# Nanobody variants against an alphaproteobacterial RNA-binding S4 domain-containing protein

Target sequence: MRRPEESPPERLRIDVWLWRARVARTRALAVGLVQSGHVRVNGQRVRAPGHGLKRGDVLTIALSAAVRVLRVAEFGERRGPAAEAQALFEELGDGDGRLA

Starting nanobody, numbered sequentially along the chain: QLQLVESGGGLVQPGGSLRLSCEASGFTSGIPIDAWYRQAPGKQRELVAFINSSGSTSYADSVKGRFTISRDNAKNTVYLQMNSLRPEDTAIYYCAKFGPDPSGGLIDYWGKGTPVTVSS

Modelled complex:
Amino acid sequence: MRRPEESPPERLRIDVWLWRARVARTRALAVGLVQSGHVRVNGQRVRAPGHGLKRGDVLTIALSAAVRVLRVAEFGERRGPAAEAQALFEELGDGDGRLA
Amino acid sequence: QLQLVESGGGLVQPGGSLRLSCEASGFTSGIPIDAWYRQAPGKQRELVAFINSSGSTSYADSVKGRFTISRDNAKNTVYLQMNSLRPEDTAIYYCAKFGPDPSGGLIDYWGKGTPVTVSS
Repeated sequence: MRRPEESPPERLRIDVWLWRARVARTRALAVGLVQSGHVRVNGQRVRAPGHGLKRGDVLTIALSAAVRVLRVAEFGERRGPAAEAQALFEELGDGDGRLA
Repeated sequence: QLQLVESGGGLVQPGGSLRLSCEASGFTSGIPIDAWYRQAPGKQRELVAFINSSGSTSYADSVKGRFTISRDNAKNTVYLQMNSLRPEDTAIYYCAKFGPDPSGGLIDYWGKGTPVTVSS
């Protein structure tokens, strides 16, 4: 539980955020996702797992055969259950790139 | 040669309108996401609008109600209609396409950008 008297951080590492948001199942997988070029932040390629996200940043993420577009809403304090994770972002849309 | 070419930018007075076009060439299969981004001097590039393969759209809060993204698949062209323009809309506007590549990564294509200046 975040203490209410502390200022929330202005930035959070992208690998931590991907893990808290349940975009990646483990922190190591989140690191790999970033390092392998699966992520754009505001349209720019990010390969550094320690890249500092800001609230309002828009991520474009390739996961398996789909692409997700997420706006960062909150950072959270932990990797919580799925409902808590869904509150960390706004899903702007997705794209299924599989050819039918 | 896969290319995205923007056009329609220019100088316009506040309250005016512009229609940006993004013509795609060399693409043989659909890329599921089309988007417009913009970058003002000294600022990070930001999403303006996108449209996915099902036609669902999303907009930055700063442009909702003023800008409209649309697509004409017969012409391989994506549009951004910009109404009620303000000086803060001044930026280079880029069209982009995003999709998964066959190896599971992200493939993206970008135009070179078209400048838009909103000034008295």

Nothing here was measured; every structure and binding effect is a prediction.

## CDR3 and its neighboring loops

Mutating proline 100 to isoleucine in CDR3 was predicted to strongly favor binding. Proline had rested against the target's Ala65 and Val67. Isoleucine kept both and added Ala62, Ala66 and Gly97, with a backbone hydrogen bond to Gly97, while binder Gly30 bonded to the backbone of target Ala100. Fuller hydrophobic packing probably helped, as may the backbone NH that proline lacks. This variant became the current lead.

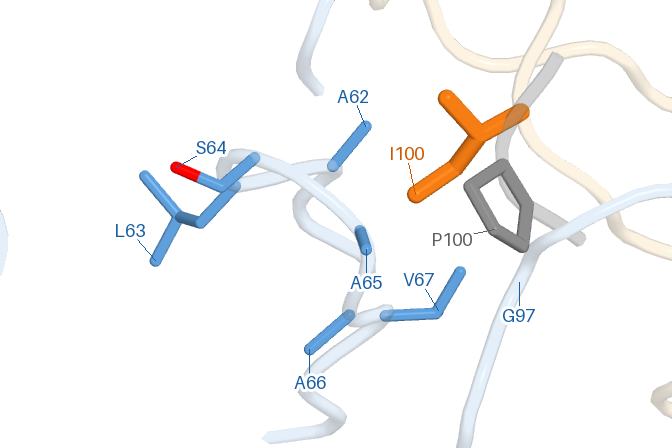
Proline 100 to isoleucine near target Ala62, Val67 and Gly97, with the old side chain gray, the new one orange and target residues blue. Dashes in these pictures mark polar contacts in a single prediction; a bond that most other predictions lack is treated as absent in the text.

With glycine 30 to phenylalanine in CDR1 and serine 53 to tyrosine in CDR2, the modelled complex was likely looser than the current lead's. Phe30 lost the bond to target Ala100 and only grazed the target's tail, and Tyr53 found no stable partner. Binder Ile31 gained contact with target Leu99, but neither ring had much to bury against.

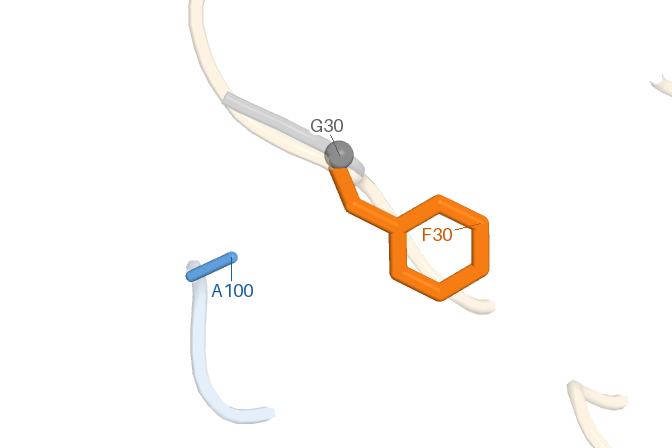
Glycine 30 to phenylalanine beside target Ala100.

A variant combining serine 58 to tyrosine in CDR2 with isoleucine 100 to leucine was predicted to outperform the current lead. Tyr58 still lay against target Leu92, though without serine's hydrogen bond. Leu100 held the target's alanine-rich patch and Val67, and its backbone bonded to target Leu99 as well as Gly97. Binder Ser53 gained a bond to target Asp96, while binder Gly30 lost its own. Either mutation could have been responsible, and both were carried forward.

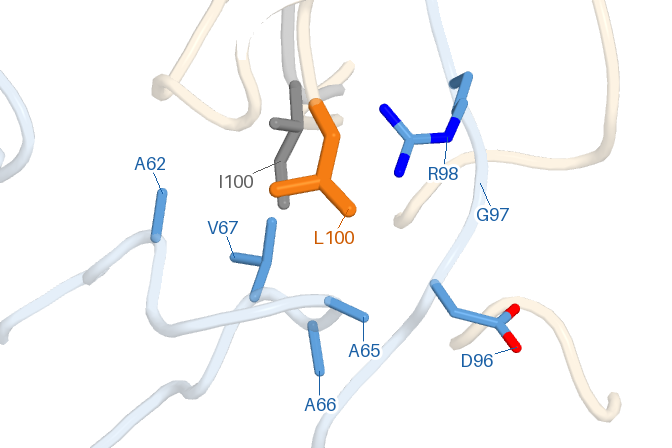
Isoleucine 100 to leucine among target Ala62, Ala65, Ala66 and Val67.

With aspartate 101 to proline in CDR3, computed binding came out weaker. Asp101 had made a backbone hydrogen bond to target Arg98, whereas proline merely brushed target Leu99, and binder Ile33 and Phe50 lost some packing. Proline's rigid backbone may have suited this stretch poorly.

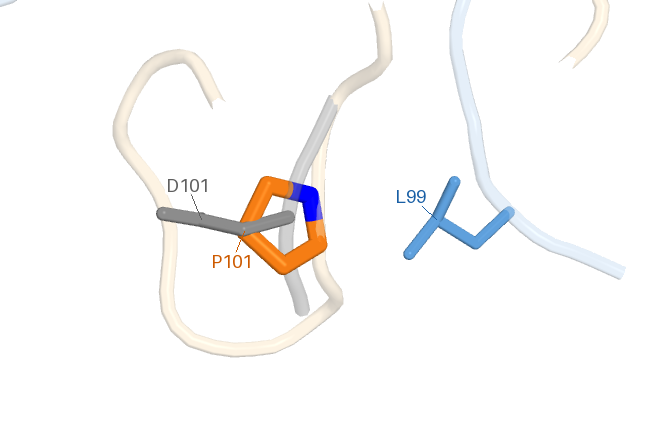
Aspartate 101 to proline beside target Leu99.

## CDR2 and the target loop around Asp94

With asparagine 52 to arginine in CDR2 and glycine 99 to glutamate in CDR3, predicted engagement likely intensified. Asparagine had bonded to the backbone of target Asp94. The longer arginine lay against Asp94 and reached the backbones of target Val67 and Leu92, and binder Ser56 also settled against Asp94. Glu99 made no lasting contact, so arginine seemed the likelier contributor, although the two were introduced together. Both entered the current lead.

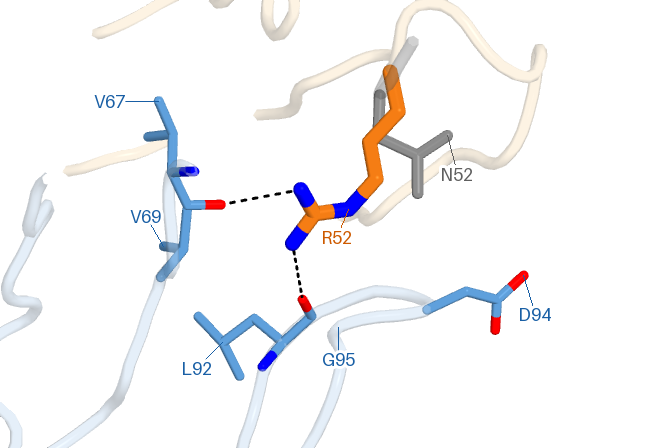
Asparagine 52 to arginine near target Val67, Leu92 and Asp94.

Modelling estimated that isoleucine 33 to arginine in CDR1, together with arginine 52 to leucine, greatly diminished binding. No reliable bound arrangement emerged, so the cause was uncertain. Leucine cannot make arginine's side-chain hydrogen bonds, and Arg33 put a charge where isoleucine had met the target's nonpolar Val67.

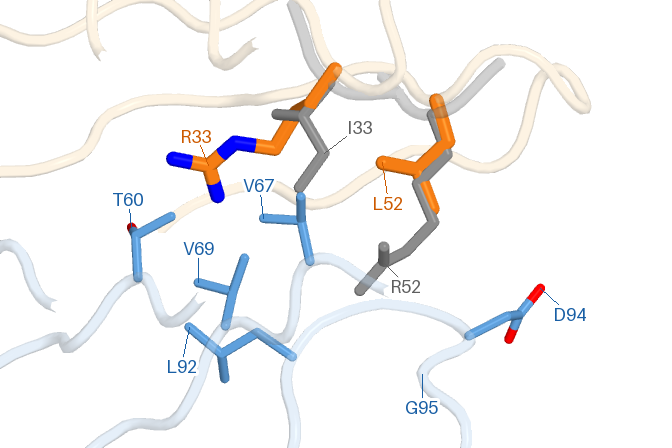
Arginine 52 to leucine and isoleucine 33 to arginine, laid onto the earlier pose near target Val67 and Leu92.

Pairing arginine 52 to leucine with leucine 100 to isoleucine was predicted to strongly disfavor binding. Again the nanobody could not be placed with confidence. Isoleucine had served at position 100 in an earlier lead, which pointed suspicion at the loss of Arg52.

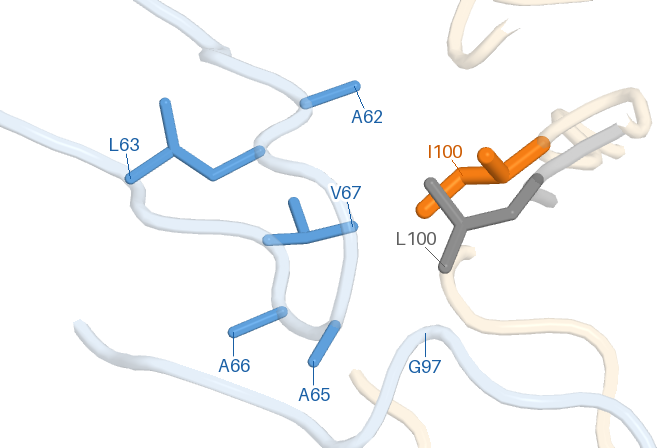
Leucine 100 to isoleucine near target Ala62, Ala65 and Val67.

The complex bearing arginine 52 to aspartate alone was predicted to be far looser. Both hydrogen bonds to the target backbone disappeared, and a negative charge now sat close to target Asp94. This isolated the importance of position 52, with repulsion probably adding to the cost of the lost bonds.

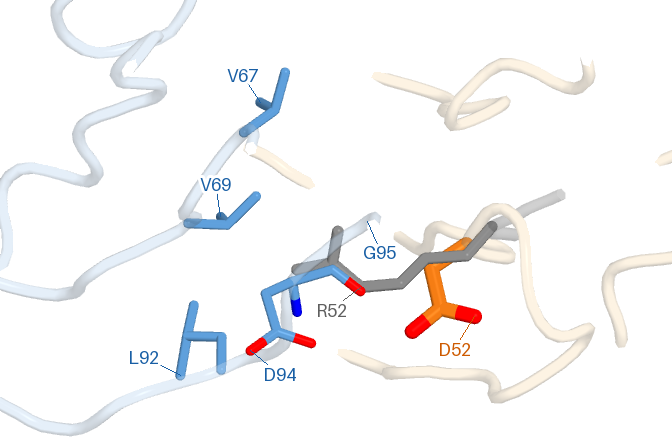
Arginine 52 to aspartate near target Val67, Leu92 and Asp94.

Given arginine 52 to lysine and leucine 100 to alanine, the binder was predicted to underperform the current lead. Lysine formed a salt bridge with target Asp94 in place of the two backbone bonds, and alanine retained only target Ala65 from leucine's patch. The salt bridge apparently could not offset these combined losses.

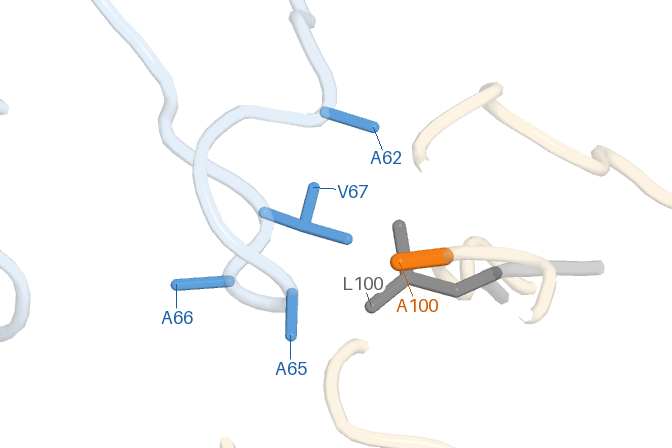
Leucine 100 to alanine facing target Ala62, Ala65, Ala66 and Val67.

## CDR3 and the target's arginines

With glycine 104 to lysine and aspartate 108 to tyrosine, both in CDR3, computed binding came out much weaker. There was no trustworthy pose to inspect. In the current lead, however, Asp108 formed salt bridges with target Arg40 and Arg45, and Gly104 skimmed target His38. Removing an acid and adding a base plausibly clashed with this positively charged surface.

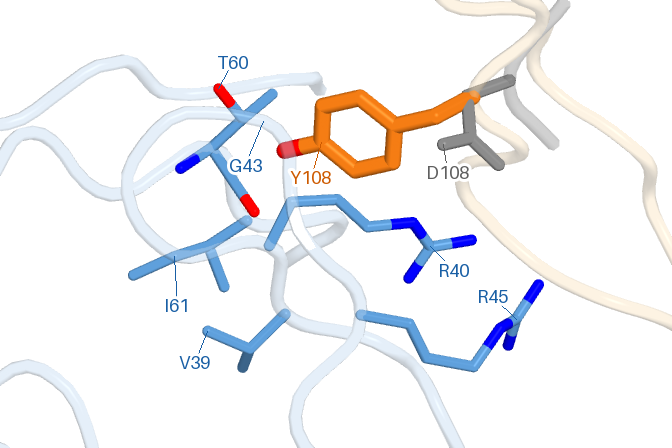
Aspartate 108 to tyrosine, laid onto the earlier pose near target Arg40 and Arg45.

## The target surface from Val67 to Leu92

For the variant with isoleucine 33 to leucine and arginine 52 to histidine, predicted engagement faded sharply. Leu33 kept target Val67 and added Val69, but His52 scarcely reached Val67, and binder Ser56 came away from target Asp94. Histidine was probably too short to bridge the two backbone segments.

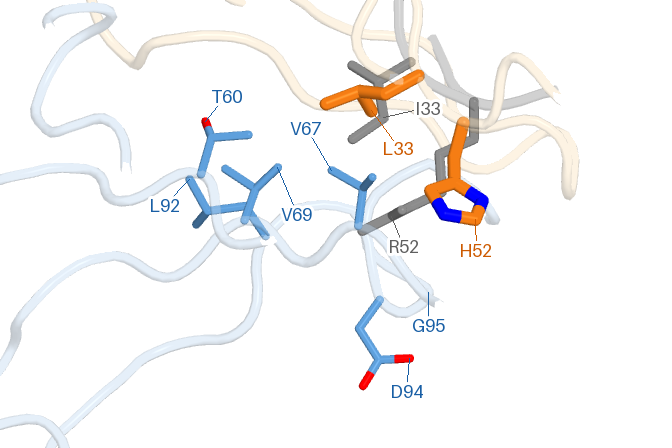
Arginine 52 to histidine and isoleucine 33 to leucine near target Val67, Val69 and Asp94.

The calculations estimated that tyrosine 58 to tryptophan with glycine 104 to alanine diminished binding. Tryptophan covered target Gly93 as well as Leu92, and Ala104 made only glancing contact. Meanwhile binder Leu106 lost its packing against target Thr60 and Val67. The added methyl group may have disturbed CDR3, though neither mutation was tested alone.

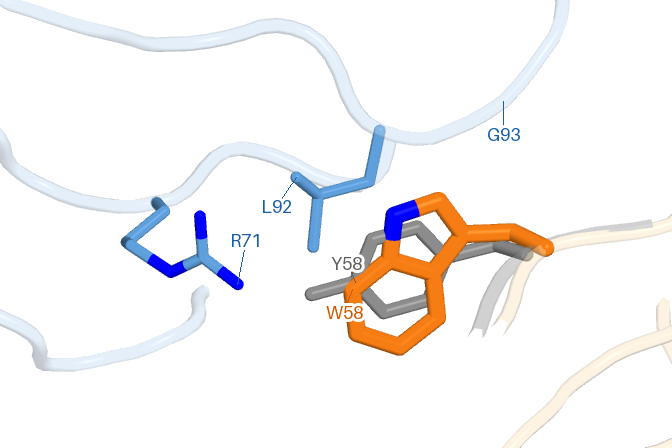
Tyrosine 58 to tryptophan near target Arg71, Leu92 and Gly93.

Arginine 52 to asparagine plus serine 56 to arginine, both within CDR2, was predicted to disfavor binding. Asn52 only brushed target Gly93 and Asp94, and Arg56 gave up serine's contact with Asp94 without finding another. An arginine elsewhere in the loop did not seem to substitute for one at position 52.

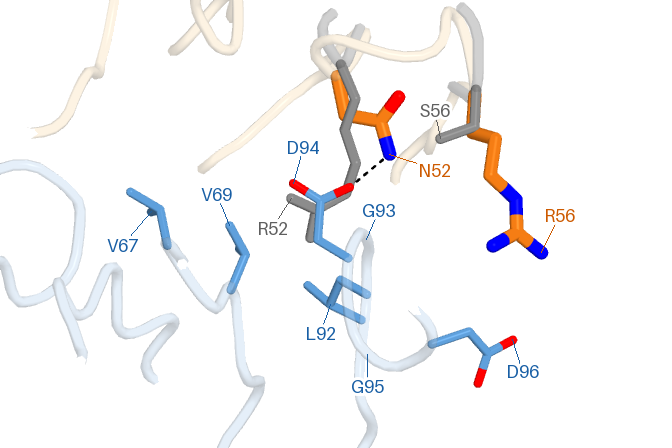
Arginine 52 to asparagine and serine 56 to arginine near target Leu92, Gly93 and Asp94.

With phenylalanine 50 to valine and tyrosine 58 to valine in CDR2, the modelled complex was likely much looser. Phe50 had covered target Val69, Leu92 and Gly93, whereas Val50 hardly reached Leu92. Val58 still touched Leu92, but the nanobody shifted and its Arg52 lost the bond to target Val67. One or both rings probably helped seat the loop.

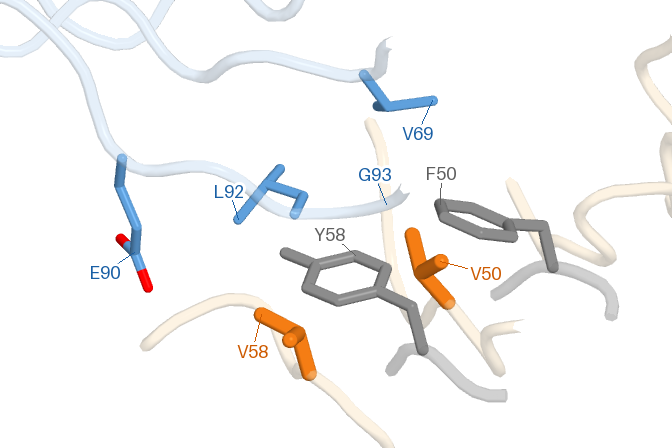
Phenylalanine 50 and tyrosine 58, each to valine, near target Val69, Leu92 and Gly93.

## CDR3 and CDR2 against the target's strands

The binder carrying tyrosine 58 to valine and, in CDR3, leucine 106 to phenylalanine was predicted to fall far short of the current lead. It had no dependable pose, so contacts could not apportion the loss. Leu106 had nestled among target His38, Arg40, Thr60, Ala62 and Val67, where a rigid ring might fit differently.

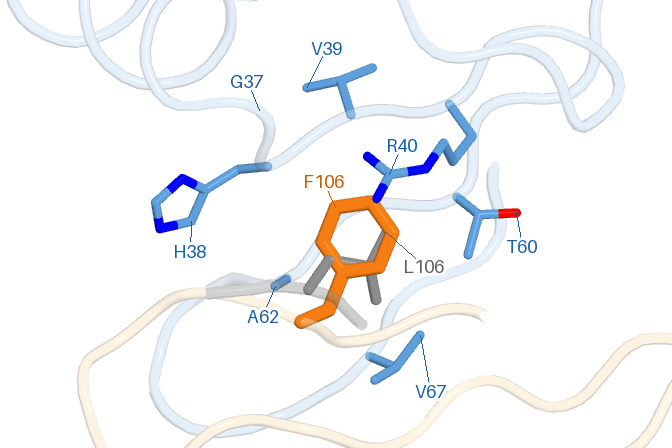
Leucine 106 to phenylalanine, laid onto the earlier pose near target His38, Arg40 and Thr60.

With leucine 106 to phenylalanine alone, computed binding came out much weaker, so this mutation was sufficient for a large loss. Phenylalanine kept all of leucine's neighbors and added target Ile61, but the backbone hydrogen bond to target Arg40 was gone. An earlier lead had improved while losing that bond, so the contacts did not fully explain the drop. Poorer shape fit was one possibility.

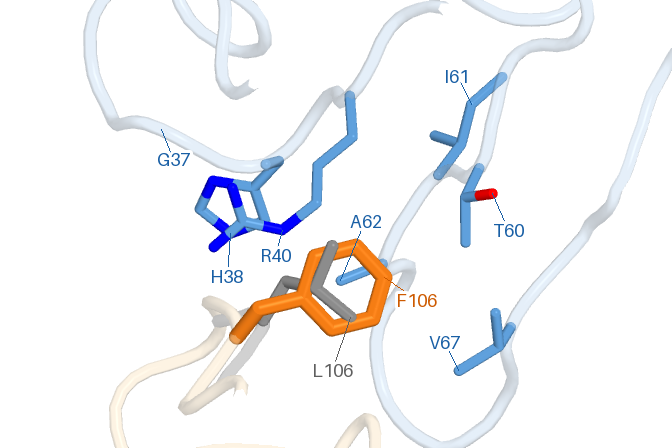
Leucine 106 to phenylalanine among target His38, Arg40, Thr60 and Ile61.

With arginine 52 to phenylalanine and, in CDR3, proline 102 to serine, predicted engagement faded steeply. Phe52 lay against target Val69, Leu92 and Gly93 but made no hydrogen bonds, and binder Phe50 lost its contact with Gly93. Position 102 had no stable contact either way, though it could have affected loop shape. Hydrophobic bulk appeared a poor replacement for arginine's polar reach.

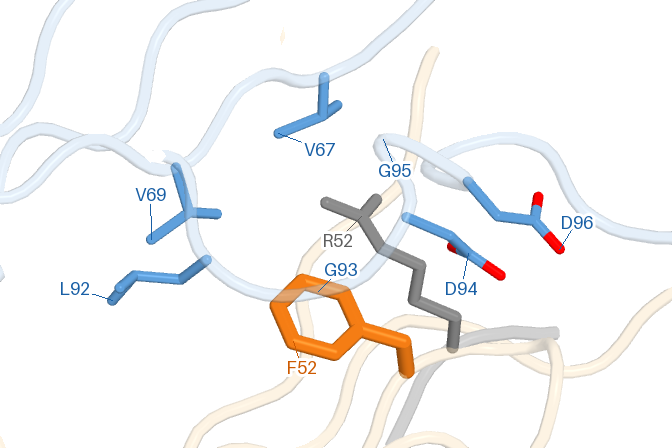
Arginine 52 to phenylalanine near target Val69, Leu92 and Gly93.

## The whole interface

The best design overall carried asparagine 52 to arginine, serine 58 to tyrosine, glycine 99 to glutamate and proline 100 to leucine. It was predicted to bind far better than the starting nanobody, with a confidently modelled interface.

Final sequence: QLQLVESGGGLVQPGGSLRLSCEASGFTSGIPIDAWYRQAPGKQRELVAFIRSSGSTYYADSVKGRFTISRDNAKNTVYLQMNSLRPEDTAIYYCAKFELDPSGGLIDYWGKGTPVTVSS

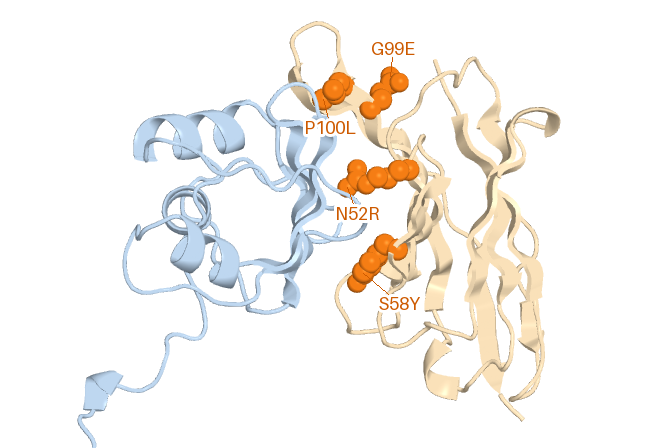
The final complex, with the target pale blue, the binder pale orange and side chains that differ from the start as orange spheres.

In CDR2, the predictions favored arginine at binder position 52, long enough to hydrogen-bond to the backbones of target Val67 and Leu92 while lying beside Asp94. Around it they favored the aromatic Phe50 and Tyr58 over target Leu92. In CDR3, they favored a large aliphatic residue at 100 for the target's alanine-rich patch, leucine at 106, and the acidic Asp108 facing target Arg40 and Arg45, with glycine kept at 104. Binder Ile33 covered target Val67 from CDR1. Support for positions 33, 50, 58, 104 and 108 came only from paired mutations, and Glu99 had no demonstrated role.

The predictions argued against shorter or acidic side chains at 52, proline at 100 or 101, and phenylalanine at 106. They also gave little reason to add bulk for its own sake, since several larger rings touched more of the target in variants that were still expected to bind more weakly.